# Mutating a minibinder against a bacterial cupin protein

Target, a bacterial cupin type-2 domain-containing protein: MNIIKNKELGEFFRHSFKLMQSFEHGRRYYHTLTKEDNSPVVIRKNTDQITYVAEGSGTVYLDGKEQKIKAGETILIVSGTTIRFVASSEKLTLFHIHIPDTGRENDRQILEGKDFNYYKVK

Starting binder, 69 residues: MMEKLEKLKKATKGKILTLKDEQGKKMKTNASSFVDAIMNIKELGYDEVAKALLNLFLKDMPEYKKIMQ

The site is largely a β-strand surface bearing aromatic target residues Y29, Y30, Y52 and F95, along with T74 and charged R27. The target's N-terminal segment and a helix carrying F17 also contribute. The binder meets these with two strands, two helices and connecting loops.

All structures and outcomes here are computed rather than measured, so experiments could disagree. Each round mutates the running best binder and is compared with it.

## Round 1: L19G/E43K

L19, in the binder's first strand, rests against target F95, while E43 in helix 2 has no lasting target contact. What do glycine and lysine do here?

Prediction: The variant ranks lower, and its placement is uncertain. Glycine removes a hydrophobic side chain and may loosen the strand, though the charge reversal could also matter.

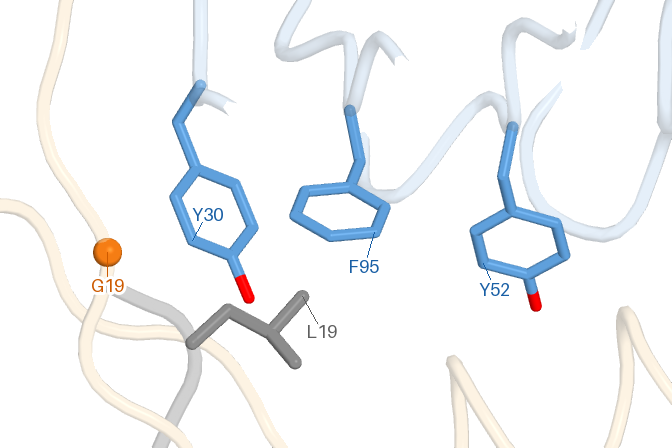
L19G near target Y30, Y52 and F95, with the old side chain gray, the new residue orange and the target blue. Dashes in these pictures mark polar contacts in a single prediction; the text follows the consensus of the predictions, so the two can differ.

## Round 2: N40D

Binder N40, in helix 2, touches and hydrogen-bonds to target N2. How does a negative charge fare here?

Prediction: Expected affinity is about the same, so the starting design stays. D40 hydrogen-bonds to the backbone of target N2 and touches target M1 and I3, apparently an even exchange.

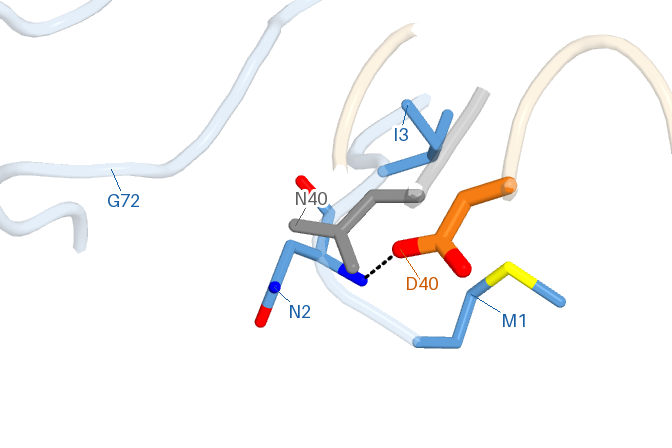
N40D with target M1, N2, I3 and G72.

## Round 3: N30G

N30, in the binder's second strand, only grazes target Y52. What happens without its side chain?

Prediction: The modelled interaction gets weaker, and no reliable binding arrangement emerges. So marginal a contact explains little; glycine's flexibility may instead destabilize the strand.

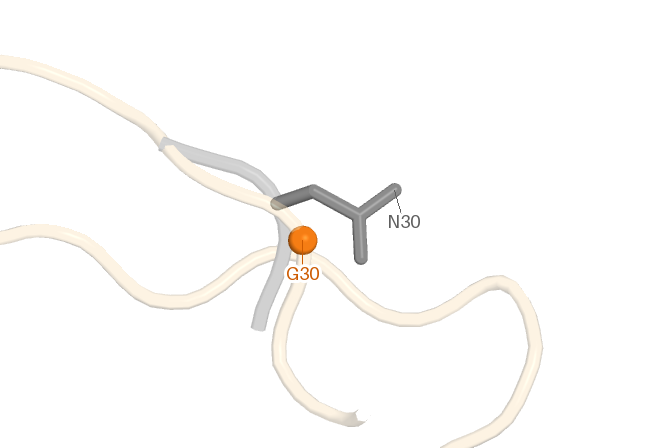
N30G, with no target residue near enough to draw.

## Round 4: E22R/Y46P/K59L

Binder loop residue E22 forms a salt bridge with target R27 and a backbone hydrogen bond with target R28. Y46, in another binder loop, meets target L9, and K59 in helix 3 brushes target E24. What follows from replacing all three?

Prediction: The combination is expected to reduce affinity sharply, and the binder cannot be placed reliably. Arginine may repel target R27, while proline removes an aromatic ring and constrains the loop, but the mutations' effects cannot be separated.

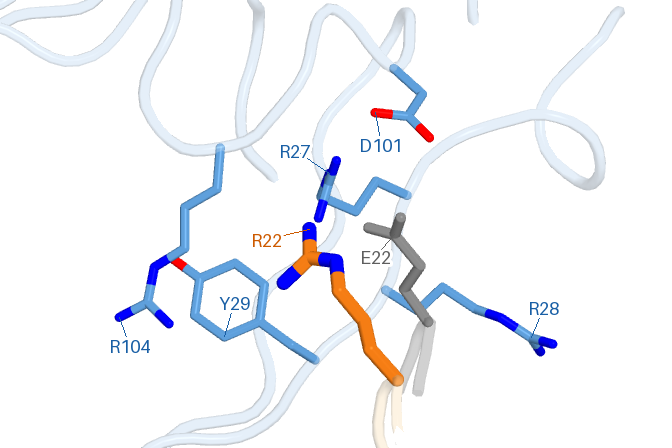
E22R overlaid on the earlier pose, with target R27, R28, Y29, D101 and R104.

## Round 5: K26L/N30D/S33P

In binder strand 2, K26 makes a backbone hydrogen bond to target Y30, and N30 skims target Y52. S33 in helix 2 lightly touches target Y52 and G72. How does this trio of mutations compare?

Prediction: It ranks about level and is not kept. The binder sits differently: L26 has no persistent contact, D30 still skims target Y52, and P33 lies against target G72. The new packing may offset the lost bond.

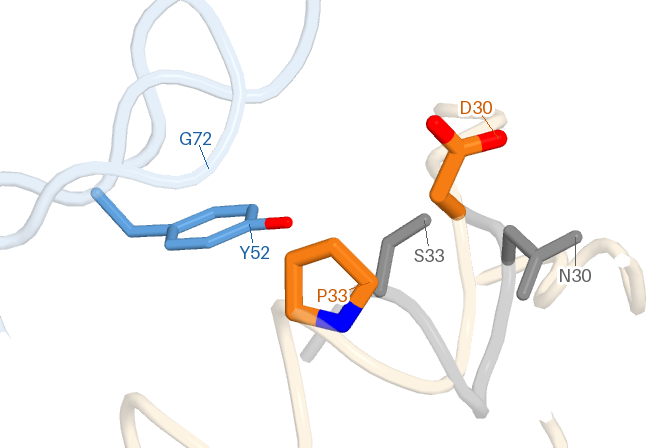
S33P and N30D beside target Y52 and G72.

## Round 6: N40V

Valine has no side-chain group to replace binder N40's hydrogen bond with target N2. Does that matter?

Prediction: The modelled interaction hardly changes in strength, and asparagine stays. In a shifted pose, V40 meets target M1 and I4. Binder F34 gains target F95 and binder D36 bonds to target N2, while binder Y46 leaves target L9. Such rearrangements may compensate.

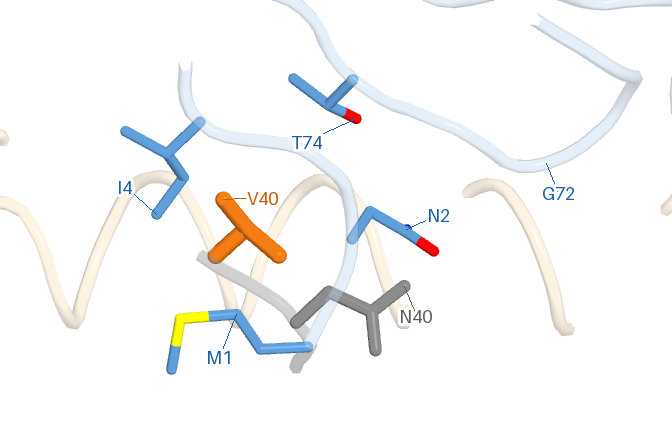
N40V among target M1, N2, I4, G72 and T74.

## Round 7: S33R/L44W

In binder helix 2, S33 barely reaches target Y52 and G72, and L44 just brushes target I3. What do larger side chains bring?

Prediction: The pair is expected to enhance affinity and becomes the running best. R33 lies against target G72, and W44 covers target T74, I75 and L76. As the pose shifts, binder D21, F34 and A37 gain target Y30, F95 and T74, respectively. Broader packing probably helps, though neither mutation can be credited alone.

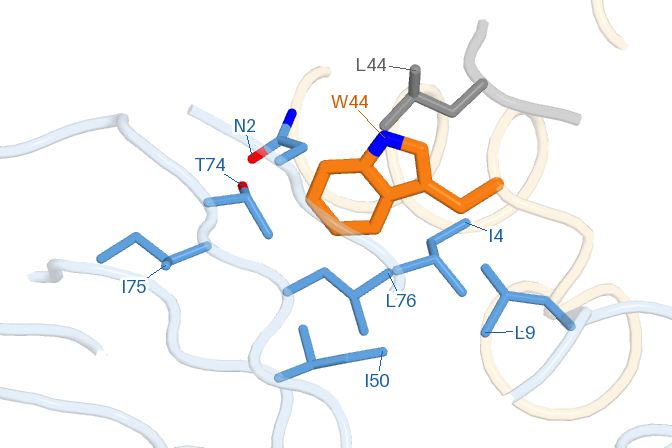
L44W with nearby target residues including I50, T74, I75 and L76.

## Round 8: M27L

M27, in binder strand 2, nestles among target Y30, A54, T93 and F95. How does branched leucine compare with flexible methionine?

Prediction: The ranking is essentially unchanged, so M27 stays. Leucine reaches the same partners, suggesting that either hydrophobic side chain fits. The pose shifts, however, separating binder D21 from target Y30 and binder T29 from target A54.

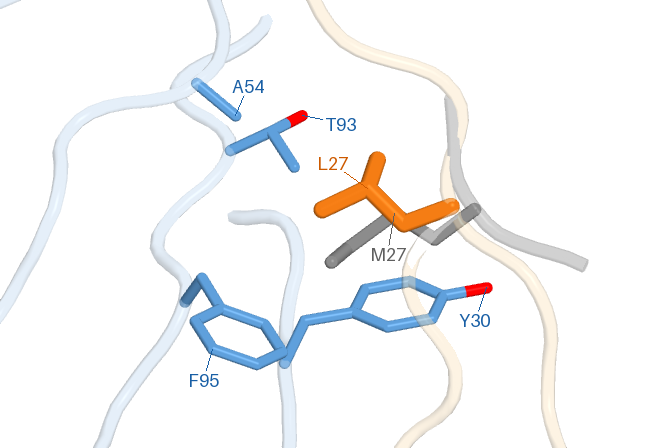
M27L with target Y30, A54, T93 and F95, the old binder overlaid on the new pose.

## Round 9: L19F/F34P/L56F

Binder L19 contacts target F95, F34 in helix 2 contacts target Y52 and F95, and L56 in helix 3 contacts target F23. What comes of redistributing the aromatic rings?

Prediction: The modelled interaction gets far weaker, with no dependable pose. Proline is a plausible cause, since it removes aromatic packing and can disrupt a helix, but either added phenylalanine might also crowd the interface.

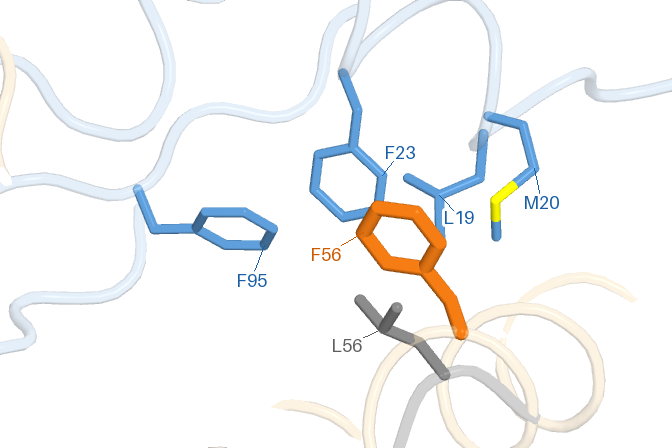
L56F overlaid on the earlier pose, with the target's L19, M20, F23 and F95.

## Round 10: Y46L

In the running best, binder Y46 hydrogen-bonds to target D48 and sits against target I50, L76 and I99. What does leucine do in its place?

Prediction: This variant ranks far lower. L46 touches target F12 instead, and although binder W44 gains target F13, helix 2 loses contacts with target I50, T74 and I75. Tyrosine's ring and hydroxyl probably anchor this region in a way leucine cannot.

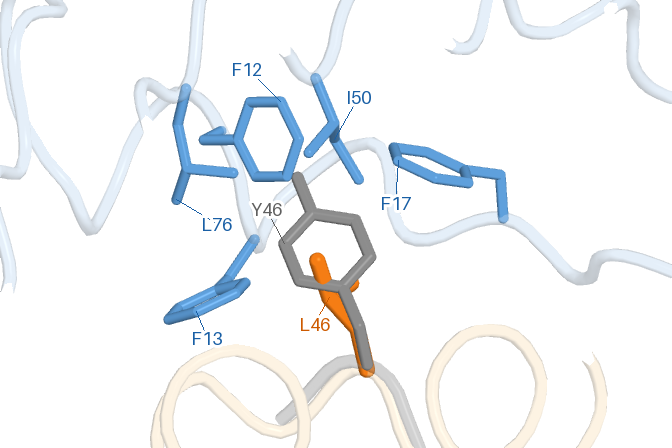
Y46L with target F12, F13, F17, I50 and L76, the old binder overlaid on the new pose.

## Round 11: Y46W/L56F

Binder Y46 bonds to target D48 beside a hydrophobic patch, and binder L56 touches target F23. How do bulkier residues fare at both positions?

Prediction: Expected affinity falls steeply, and the binder's position becomes uncertain. Tryptophan lacks tyrosine's hydroxyl and may be too large, although L56F could share the blame.

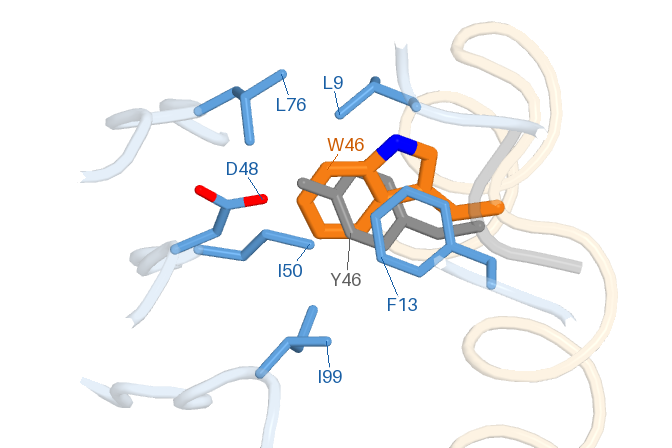
Y46W overlaid on the earlier pose, with target L9, F13, D48, I50, L76 and I99.

## Round 12: D21I/Y46V

D21, in binder strand 1, lies against target Y29 and Y30, while binder Y46 engages target D48, I50, L76 and I99. What is the effect of two β-branched hydrophobic residues?

Prediction: The design ranks much lower and finds no convincing pose. Valine probably cannot reach tyrosine's partners, consistent with the leucine result, but the contribution of D21I is unknown.

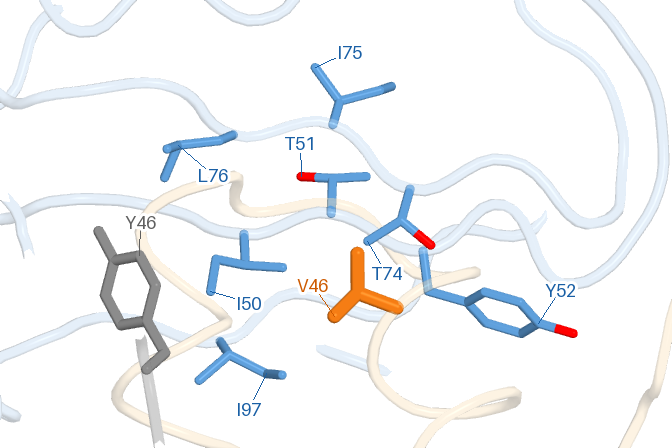
Y46V overlaid on the earlier pose, with target residues including I50, Y52, L76 and I97.

## Round 13: K20E/K25N/W44S

On the binder's strands, K20 has no stable target partner and K25 grazes target Y30. Binder W44 covers target T74, I75 and L76. What happens when both lysines and the large ring go?

Prediction: The modelled interaction gets stronger, giving a new running best. E20 makes a backbone hydrogen bond to target R28, N25 settles against target Y30, and S44 only skims target I3. In the shifted pose, binder R33, I41 and V49 gain target A71, I3 and F13, while binder D21 and T29 lose target Y30 and Y52.

Less positive charge near target R27 and R28 may help, but no mutation is isolated. W44 appears dispensable in this combination.

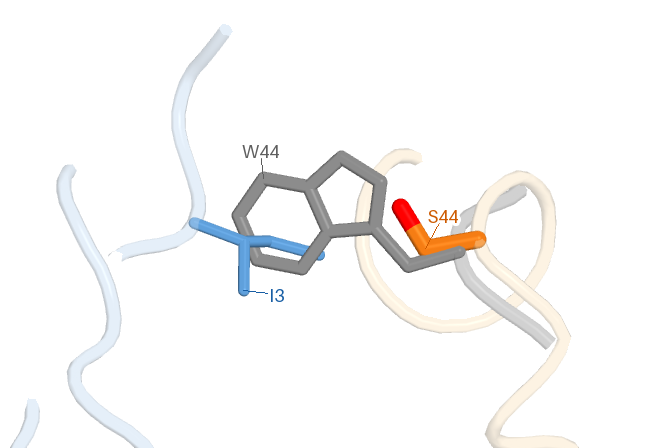
W44S beside target I3, the old binder overlaid on the new pose.

## Round 14: M27L

Binder M27 still contacts target Y30, A54, T93 and F95. What does leucine do in this background?

Prediction: This time it is expected to enhance affinity, and it is carried forward. L27 keeps target Y30, T93 and F95 but not A54, and binder D21 regains target Y30. That contact was lost with the same mutation in round 8, suggesting that leucine's value depends on the surrounding sequence and pose.

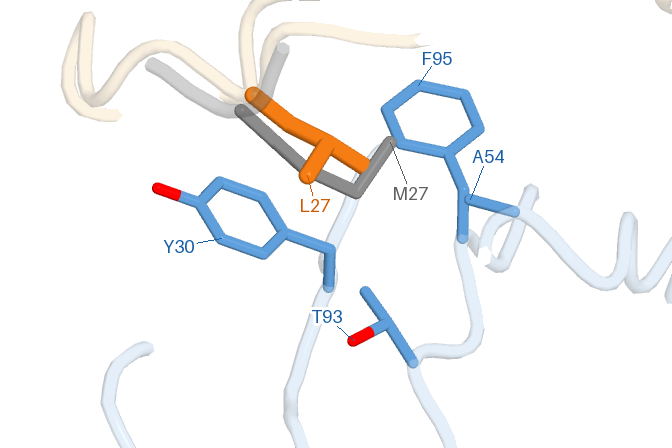
M27L among target Y30, A54, T93 and F95.

## Round 15: N40S/Y46W/E48F

Binder N40 touches target N2, and binder Y46 now hydrogen-bonds to target K5 while resting on target L9 and L76. E48 in binder helix 3 brushes target F17. How does this more aromatic variant compare?

Prediction: It ranks far lower. S40 has no lasting contact, W46 meets target I3, L9, F13 and L76, and F48 meets target F13, S16, F17 and M20. The binder shifts: its E20 pairs with target K122, and its E20 and E22 lose their backbone bonds to target R28. Losing these and tyrosine's hydrogen bond may outweigh the added packing.

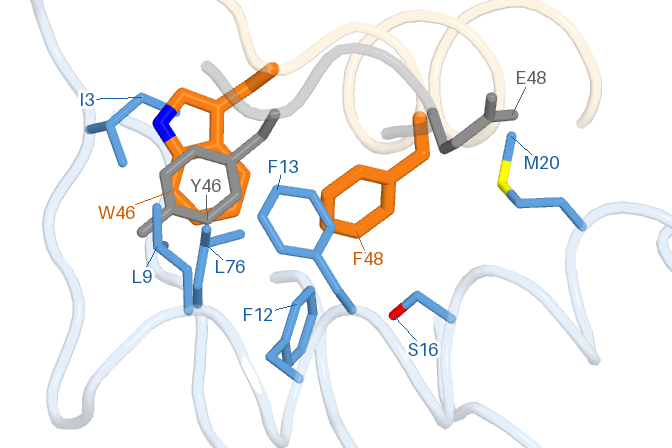
Y46W and E48F with target residues including I3, L9, F13, S16, M20 and L76.

## Round 16: L53K

L53, in binder helix 3, makes only glancing contact with target I97. What does lysine do there?

Prediction: The mutation is expected to reduce affinity greatly, and no trustworthy pose remains. The old contact hardly explains this. Lysine may bring charge into hydrophobic surroundings or disturb the binder's own core.

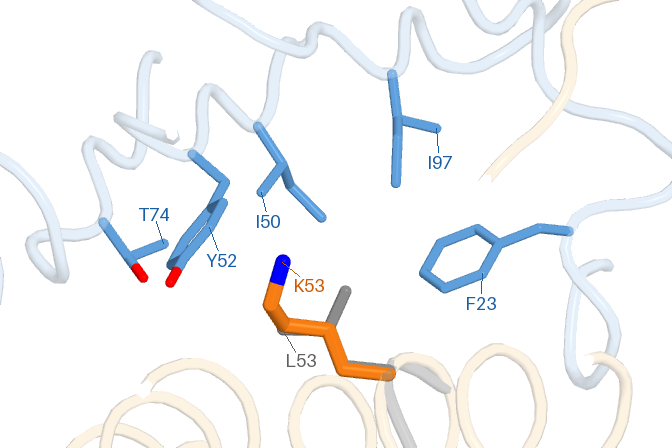
L53K overlaid on the earlier pose, with target F23, I50, Y52, T74 and I97.

## The final design: K20E/K25N/M27L/S33R/L44S

The overall best comes from round 14. It ranks far higher than the start, and its interface is predicted with confidence.

Final binder: MMEKLEKLKKATKGKILTLEDEQGNKLKTNASRFVDAIMNIKESGYDEVAKALLNLFLKDMPEYKKIMQ

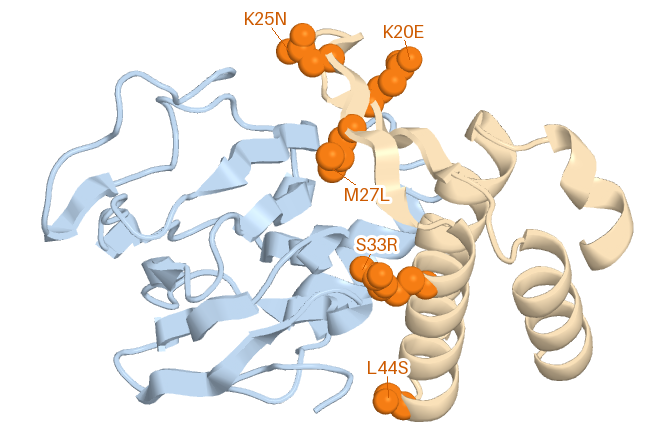
The final complex, with the target pale blue, the binder pale orange and side chains that differ from the start as orange spheres.

## What this target wants

Along the binder's strands, the predictions favor hydrophobic L19 and L27 against target F95, with backbone hydrogen bonds from binder E20 and E22 to target R28 and from binder K26 to target Y30. Acidic side chains appear to suit the neighborhood of target R27.

On the binder's helices, they favor aromatic F34 against target Y52, and aliphatic I41, V49 and L56 against target T74, F13 and F95, respectively. Binder R33 meets target A71 and G72, while positions 40 and 44 accept varied side chains. Tyrosine is preferred at binder position 46, probably because it combines packing with a hydrogen bond. Every variant replacing it ranks far lower, though only leucine is tested alone.

The predictions disfavor glycine in the binder's strands and lysine at position 53. Combined mutations also caution, less directly, against arginine at 22, proline at 34 and phenylalanine at 56.